Tuning a minibinder against DNA protection during starvation protein 2

The target is bacterial DNA protection during starvation protein 2: MKTNIGLKDDVRQQITDKLAKLLADEFVLYTKTRNAHYNVEGIDFHSMHLFFQSQYEAIIVDVDAIAERIRHLGHYAPSSLKEYLALTQLSESRDNQGNDSASWIKDLCKDHEAIIIYLRENIDAIDDMHDQGTADFLTGLLEKHEEAAWMLRAHIK

The starting binder has 64 residues, arranged as two helices joined by a loop: GSRRERRRRAARRLKEKTREYQMAGFYVGLYGHDDSPRARRAYREYDEAKREFREARAASKRAN

A model of the two together, with the target as the first chain:
């Protein structure tokens, strides 16, 4: 059944492309946060193990919501690791080589900040395309990522 | 129906408990008190909310 929701086909495709890149970023960040959860070392291992788990559990909720939003626009969501790696702006390479909690936190905080910047840019663009529903959805994600980044920063210094 | 409403209530509760779980993890990371009454409650309620949502979702599918 064709999608007829008051947005032109090319507009819905452009919005989907932006969401697909976001979905890829979110899934890669989810994986990197699990990496921190698995591989953190130090006297604070137990507390950081639990903290990183709480973060990736929140991120996977966002992954699901973004994929569903793409479906609402009438498109299939990318759903393979190959697609995610091709679309993401995030790197799986680490700038901080240690397994201490601070090294993982710095890596993850940079990734959250990259997503925050991407969200901020695309909220305006999508609102200009008259998809207020998607712009509002992304604004909610923006606030979640700003808080998550703050939580990470609070562990350093 | 009532099964659809049950699923919606379970989803709202899961969203709420996920938020509380994230906050508990944050405080555990900062202070290391993973066995506090607040942390234990948040972990337990999160697990319960996930289970309730899975059960409500399964019941909704069986009602086809």
């Amino acid at each position: 059944m064709k999608t007829n929701i008051g947005l032109k086909d090319d507009v819905r495709q452009q919005i989907t492309d932006k969401l697909a890149k976001l979905l890829a970023d979110e899934f890669v960040l989810y994986t990197k946060t699990r990496n921190a959860h698995y591989n953190v070392e130090g006297i604070d291992f137990h507390s950081m193990h639990l903290f990183f788990q709480s973060q990736y559990e929140a991120i996977i909720v966002d992954v699901d919501a973004i994929a569903e939003r793409i479906r609402h626009l009438g498109h299939y969501a990318p759903s393979s690791l190959k697609e995610y790696l091709a679309l993401t702006q995030l790197s799986e390479s680490r700038d901080n080589q240690g397994n201490d909690s601070a090294s993982w936190i710095k890596d993850l905080c940079k990734d959250h900040e990259a997503i925050i910047i991407y969200l901020r840019e695309n909220i305006d663009a999508i609102d200009d395309m008259h998809d207020q529903g998607t712009a509002d959805f992304l604004t909610g994600l923006l606030e979640k990522h700003e808080e998550a980044a703050w939580m990470l920063r609070a562990h350093i210094k | 129906g009532s099964r659809r409403e049950r699923r919606r209530r379970a989803a709202r509760r899961l969203k709420e408990k996920t938020r509380e779980y994230q906050m508990a993890g944050f405080y555990v990371g900062l202070y290391g008190h993973d066995d506090s009454p607040r942390a234990r409650r948040a972990y337990r309620e999160y697990d319960e909310a996930k289970r309730e949502f899975r059960e409500a979702r399964a019941a909704s599918k069986r009602a086809n």

The site is mostly helical. One stretch of the target runs from Ile43 to Glu68 and another from Lys144 to His155, together offering a mix of hydrophobic, polar and acidic side chains. All structures and effects on binding described here come from a prediction model, with nothing measured in the lab. Each design is made from the best one so far, called the reference, and compared with it. The first reference is the starting binder, which the model cannot place reliably on the target.

How does Y46L rank against the reference in predicted binding? Below it. Leucine removes an aromatic ring and a hydroxyl from the binder's second helix. Neither version docks reliably, so there are no contacts to explain the drop.

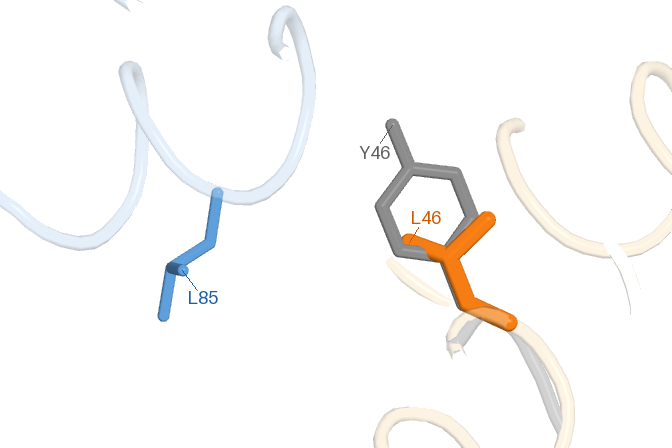
Y46L near target Leu85, with the old binder laid onto the new pose; in close-ups the old side chain is gray, the new one orange and target residues blue. The close-ups each come from a single predicted structure, whose polar contacts are dashed; the description keeps to bonds found in a majority of the models.

Is T18I+Q22L+F26S predicted to strengthen or weaken binding? To weaken it. Along the first helix, two polar residues turn hydrophobic and an aromatic one turns small and polar. The placement stays uncertain, and no single mutation can be blamed.

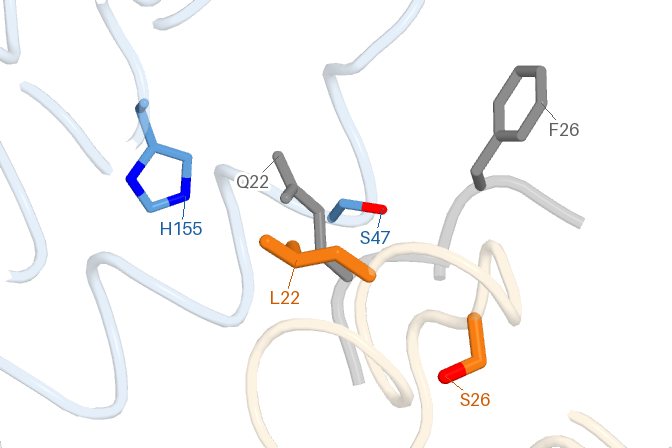
F26S and Q22L with target Ser47 and His155, the old binder laid onto the new pose.

What happens to predicted affinity with R19M+Y21L+L30I? It falls. The first helix gives up a positive charge and an aromatic ring and gains a beta-branched residue, but again no dependable interface appears to tell us which matters.

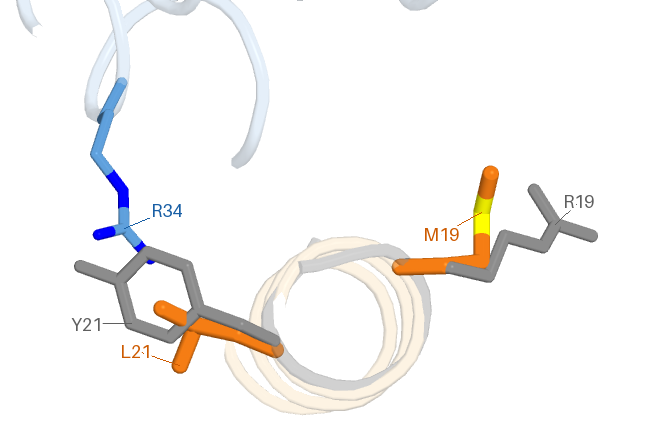
Y21L and R19M with target Arg34, the old binder laid onto the new pose.

Does F26R make the binder less effective in the model? Yes. A flexible, charged side chain replaces a hydrophobic ring on the first helix, and the binder still finds no settled position. The starting sequence remains the reference.

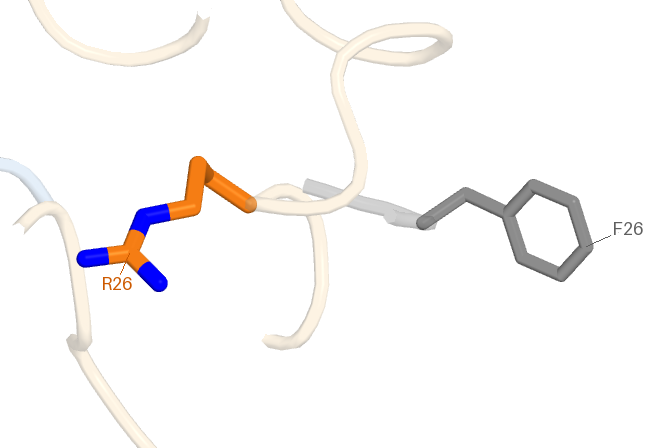
F26R, with the old binder laid onto the new pose and no target residue near enough to draw.

Where does Y21S+G29E+D34N rank in predicted binding? Above the reference, and a well-defined complex now emerges. On the first helix, the binder's Glu29 lies against target Ser47, Met48, Phe51 and His155 and hydrogen bonds to that histidine, though it also sits near the like-charged Asp44. Binder Ser21 only grazes target Ser54, and Asn34, in the loop, makes no lasting contact. This design alone cannot apportion the credit, and all three mutations carry forward.

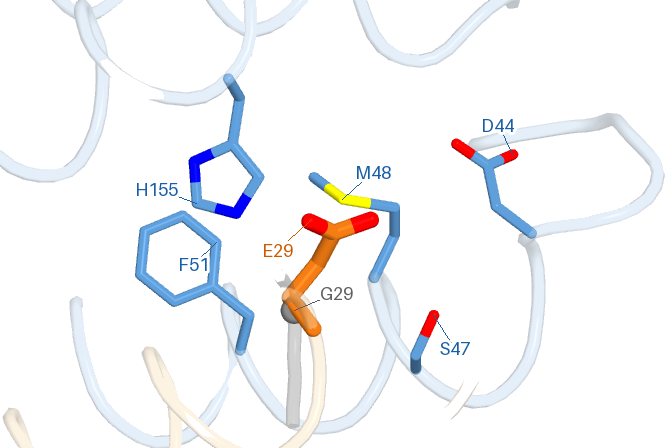
G29E with target Asp44, Ser47, Met48, Phe51 and His155.

Should we expect L14F to strengthen or weaken binding? To weaken it greatly. Leu14, on the binder's first helix, rests against target Val61, and with phenylalanine there the model can no longer place the binder. The larger, stiffer ring probably does not fit this small hydrophobic contact.

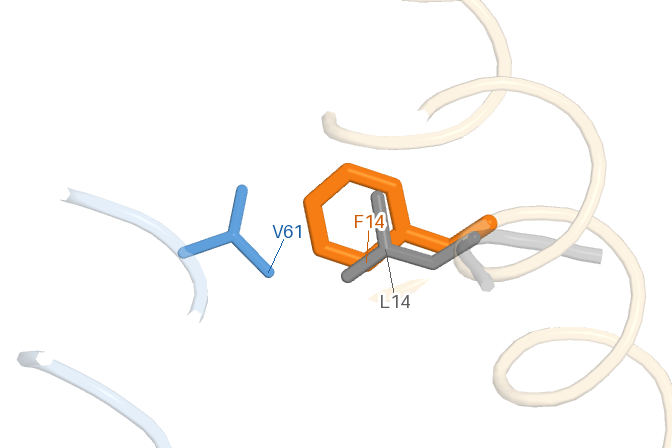
L14F with target Val61.

How does predicted affinity respond to F26E? It falls sharply. The binder's Phe26 nestles among target Phe51, Trp150, Met151, Ala154 and His155. Glutamate would bring a charge into that largely hydrophobic patch, a likely reason the defined binding mode disappears.

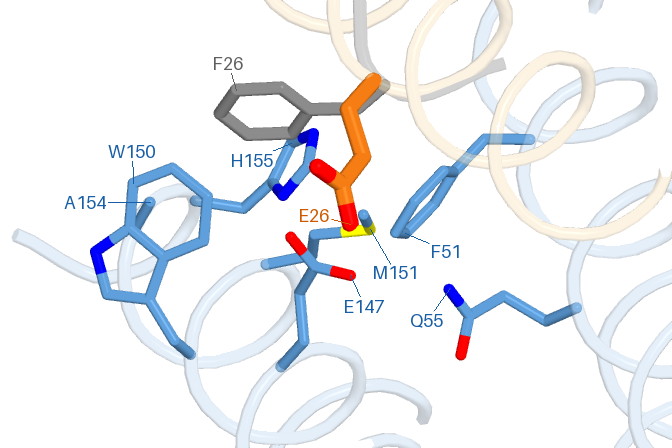
F26E laid onto the earlier design's pose, with target Phe51, Gln55, Glu147, Trp150, Met151, Ala154 and His155.

Is the binder predicted to be less effective with F26Y? Yes, far less. Tyrosine keeps the ring and adds only a hydroxyl, yet the docking becomes unreliable. The patch around target Trp150 and Met151 may lack either room or a hydrogen-bonding partner for that group.

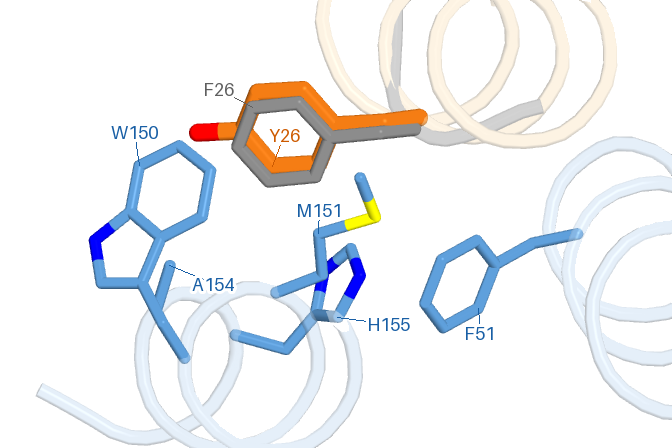
F26Y with target Phe51, Trp150, Met151, Ala154 and His155.

How does R57K compare with the reference in modelled binding? It ranks lower. Arg57, on the binder's second helix, forms a salt bridge with target Asp64, whereas lysine merely brushes target Ile60. The hydrogen bond from binder Asn64 to target Glu68 also goes. The charge is unchanged, so arginine's longer reach and broad guanidinium group seem to matter.

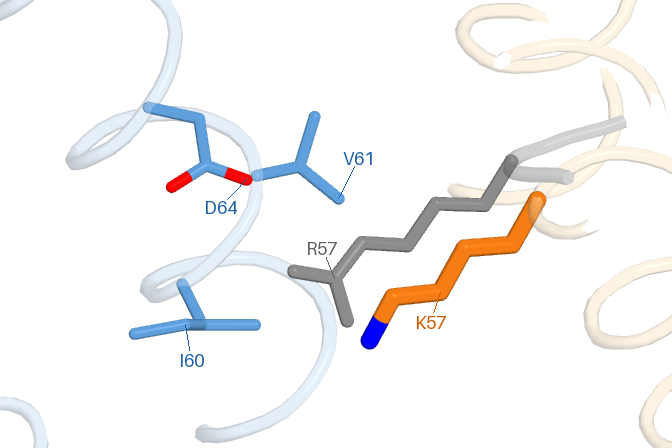
R57K with target Ile60, Val61 and Asp64.

Is Q22E predicted to tighten or loosen binding? To loosen it considerably, leaving no trustworthy pose. The binder's Gln22 reaches from the first helix to target Ala58 and Met151. Glutamate has almost the same shape, which suggests that the trouble is a charge between nonpolar neighbours.

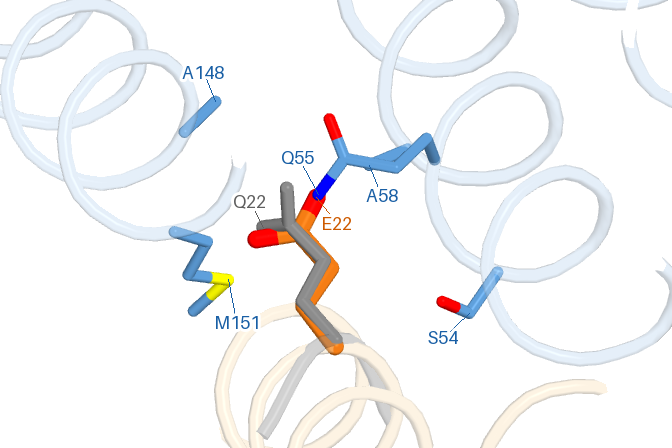
Q22E laid onto the earlier design's pose, with target Ser54, Gln55, Ala58, Ala148 and Met151.

What does F26I do to predicted affinity? It lowers it steeply, and the binder's placement becomes uncertain. Isoleucine is hydrophobic, but it is shorter and branched, and probably cannot cover the target surface from Phe51 to His155 as the flat ring does.

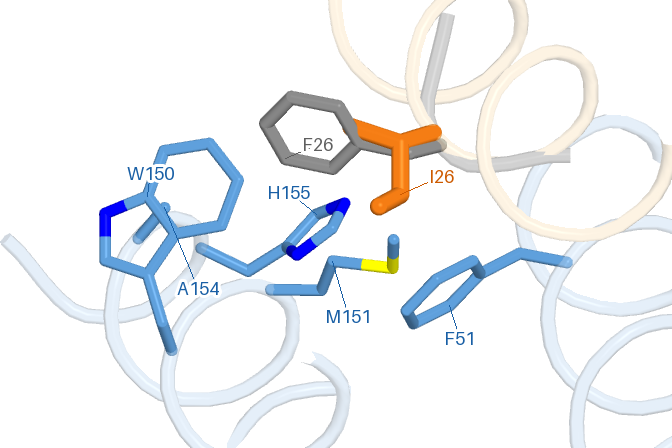
F26I laid onto the earlier design's pose, with target Phe51, Trp150, Met151, Ala154 and His155.

Does V28H leave the binder less effective in the prediction? Yes, by a wide margin. Val28, late in the binder's first helix, sits against target Ser47 and Leu50. With histidine the model settles on no clear complex, perhaps because the ring is too large and polar for the spot.

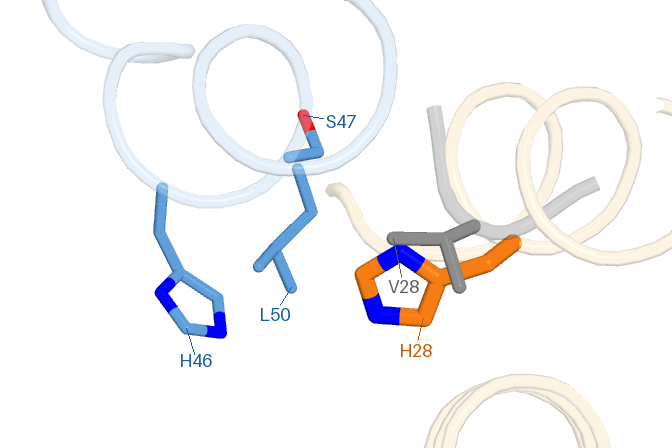
V28H with target His46, Ser47 and Leu50.

Where does F53L stand in predicted binding? Far below the reference. From the second helix, the binder's Phe53 leans on target Glu57 and Val61. Leucine offers less surface, which may be why it fails to hold the binder in a definite position.

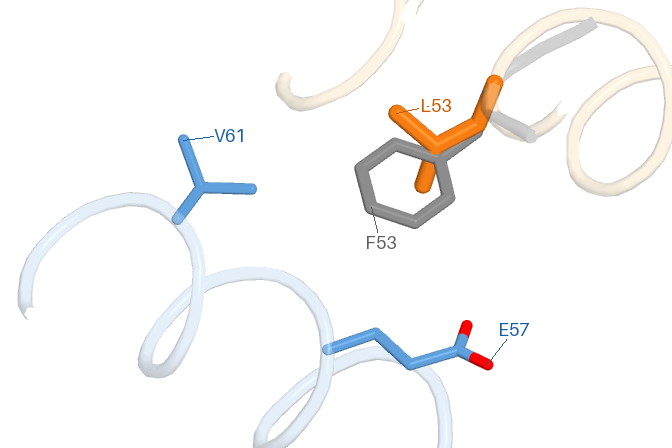
F53L laid onto the earlier design's pose, with target Glu57 and Val61.

Is S21Y expected to strengthen or weaken binding? To strengthen it greatly. Where serine hardly reaches target Ser54, the restored Tyr21 lies against Ser54 and Glu57 and hydrogen bonds to the glutamate. The salt bridge to target Glu57 also passes from binder Lys50 to binder Arg54. Tyrosine plausibly helps by filling a gap while offering a polar tip, and this design becomes the reference.

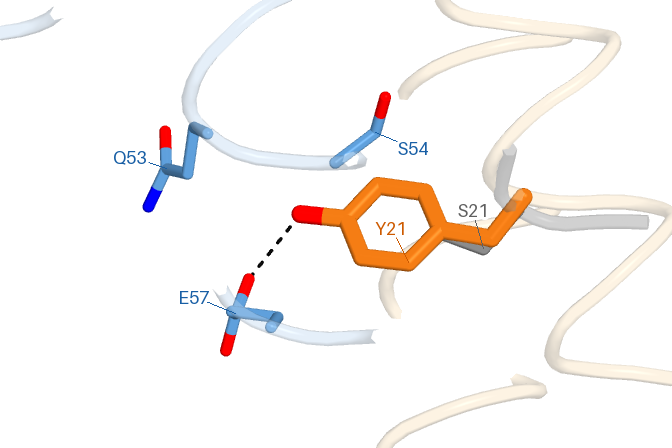
S21Y with target Gln53, Ser54 and Glu57.

How does predicted affinity change with E29G? It rises. Returning to glycine gives up the side-chain hydrogen bond to target His155 and leaves only light contact with Ser47, Met48, Phe51 and His155, but it removes a negative charge beside target Asp44. Binder Leu30 now meets His155 and hydrogen bonds to it through the backbone, while binder Phe26 loses touch with Phe51. Relief of repulsion and a closer fit may both contribute, and this is the new reference.

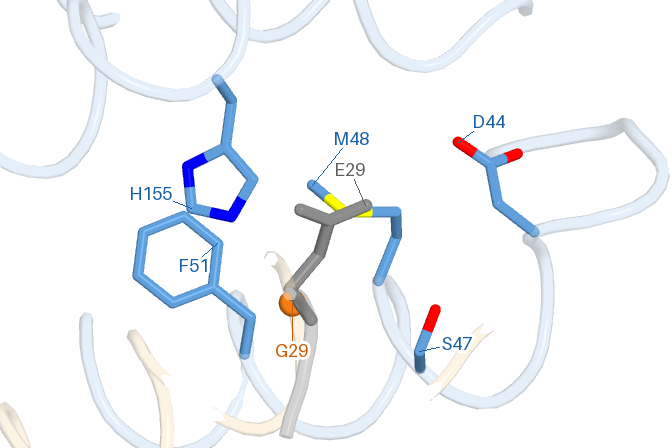
E29G with target Asp44, Ser47, Met48, Phe51 and His155.

Does M23F+F26L+Y46F make the binder less effective in the model? Yes, much less. Binder Phe23 extends methionine's contact with target Met151 to Glu147 and Trp150, but Leu26 keeps only Trp150 and Met151, letting go of Ala154 and His155. Binder Phe46, lacking tyrosine's hydroxyl, loses the hydrogen bond to the target's Leu50 backbone and moves to Glu57 and Val61.

Elsewhere, binder Tyr21 loses its hydrogen bond and Tyr43 leaves target His46 and Leu50. New contacts, including salt bridges from binder Arg7 to Glu68 and Lys50 to Glu57, apparently do not compensate. The binder seems to have shifted, though we cannot say which mutation is responsible.

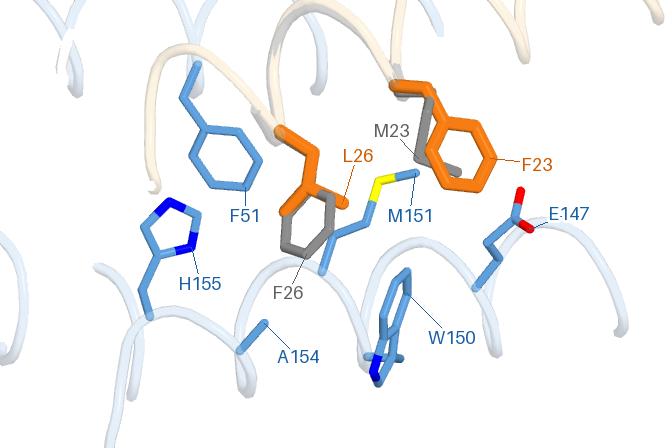
F26L and M23F with target Phe51, Glu147, Trp150, Met151, Ala154 and His155.

How does N64Q rank in predicted binding? About level with the reference, which stays in place. At the binder's C-terminus, the longer glutamine turns a glancing contact with target Glu68 into a hydrogen bond. Such a bond on a presumably mobile chain end may be worth little.

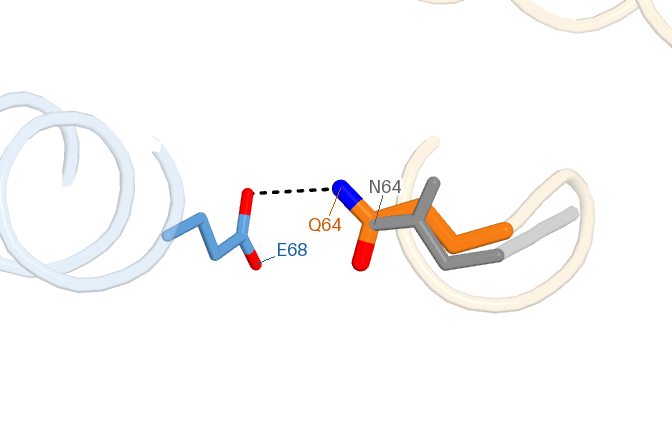
N64Q with target Glu68.

Is Q22F predicted to strengthen or weaken binding? To weaken it severely, with no reliable docking left. Target Ala58 and Met151 might seem to invite a hydrophobic residue, but the ring is probably too bulky for the space glutamine occupies. Both charge and bulk appear unwelcome here.

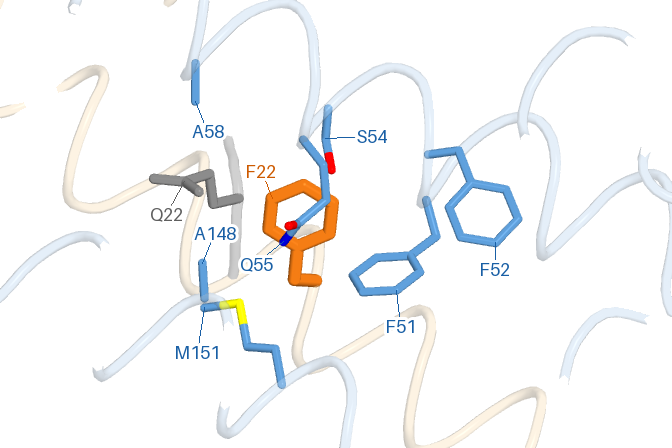
Q22F laid onto the earlier design's pose, with target Phe51, Phe52, Ser54, Gln55, Ala58, Ala148 and Met151.

What does K50R do to predicted affinity? It holds about steady, and the reference is kept. On the binder's second helix, Lys50 only skims target Gln53 and Glu57. Arginine forms a salt bridge with Glu57, and binder Tyr46 gains a hydrogen bond to Gln53, but binder Arg54 loses its own bridge to Glu57. One ion pair seems simply to replace another.

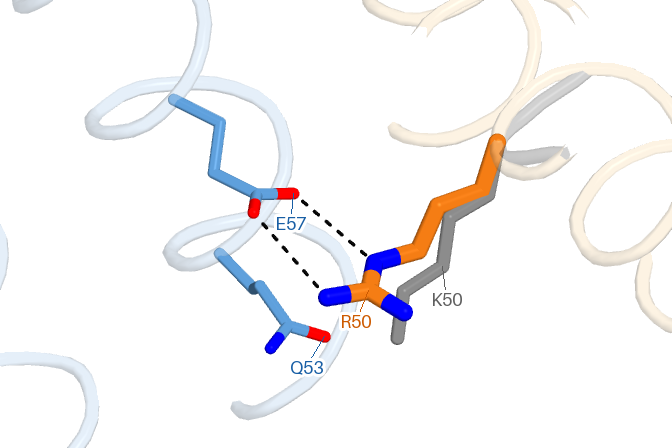
K50R with target Gln53 and Glu57.

The best design overall is the one reached with E29G: GSRRERRRRAARRLKEKTREYQMAGFYVGLYGHNDSPRARRAYREYDEAKREFREARAASKRAN

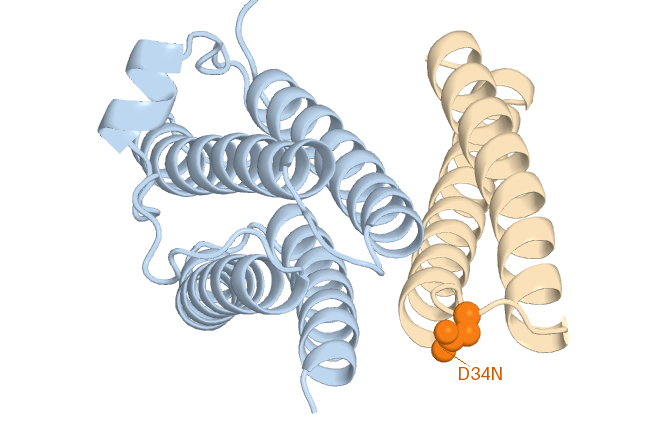
The whole final complex, with the target pale blue, the binder pale orange and side chains that differ from the start as orange spheres.

This design has a confidently modelled interface and is predicted to bind far better than the start. Yet with positions 21 and 29 restored, its only net mutation is D34N. The contacts do not explain the gain, since Asn34 has no steady partner on the target. Losing a negative charge or altering the loop might help, but both ideas are conjecture.

What the predictions favor for this target is closely fitted packing, bordered by polar contacts to its acidic residues. The binder's first helix needs phenylalanine at 26 against target Trp150, Met151, Ala154 and His155, and a slim, neutral glutamine at 22 between Ala58 and Met151. It does best with modest hydrophobic side chains at Leu14 and Val28, tyrosine at 21 for target Ser54 and Glu57, and glycine at 29, with Leu30 meeting His155. On the second helix, the predictions favor Phe53 against target Glu57 and Val61, and arginine at 57 for Asp64. Binder Tyr43 and Tyr46 cover target Leu50, while Arg19 and Arg54 pair with Glu147 and Glu57, though none of these four is tested alone in a docked design.

The predictions argue against negative charge at binder positions 22, 26, 29 and 34, larger rings at 14, 22 and 28, and trading the phenylalanines at 26 or 53 for smaller aliphatic residues. Even an added hydroxyl at 26 is costly, while an extra hydrogen bond at the tail or a swapped salt bridge brings no clear predicted gain.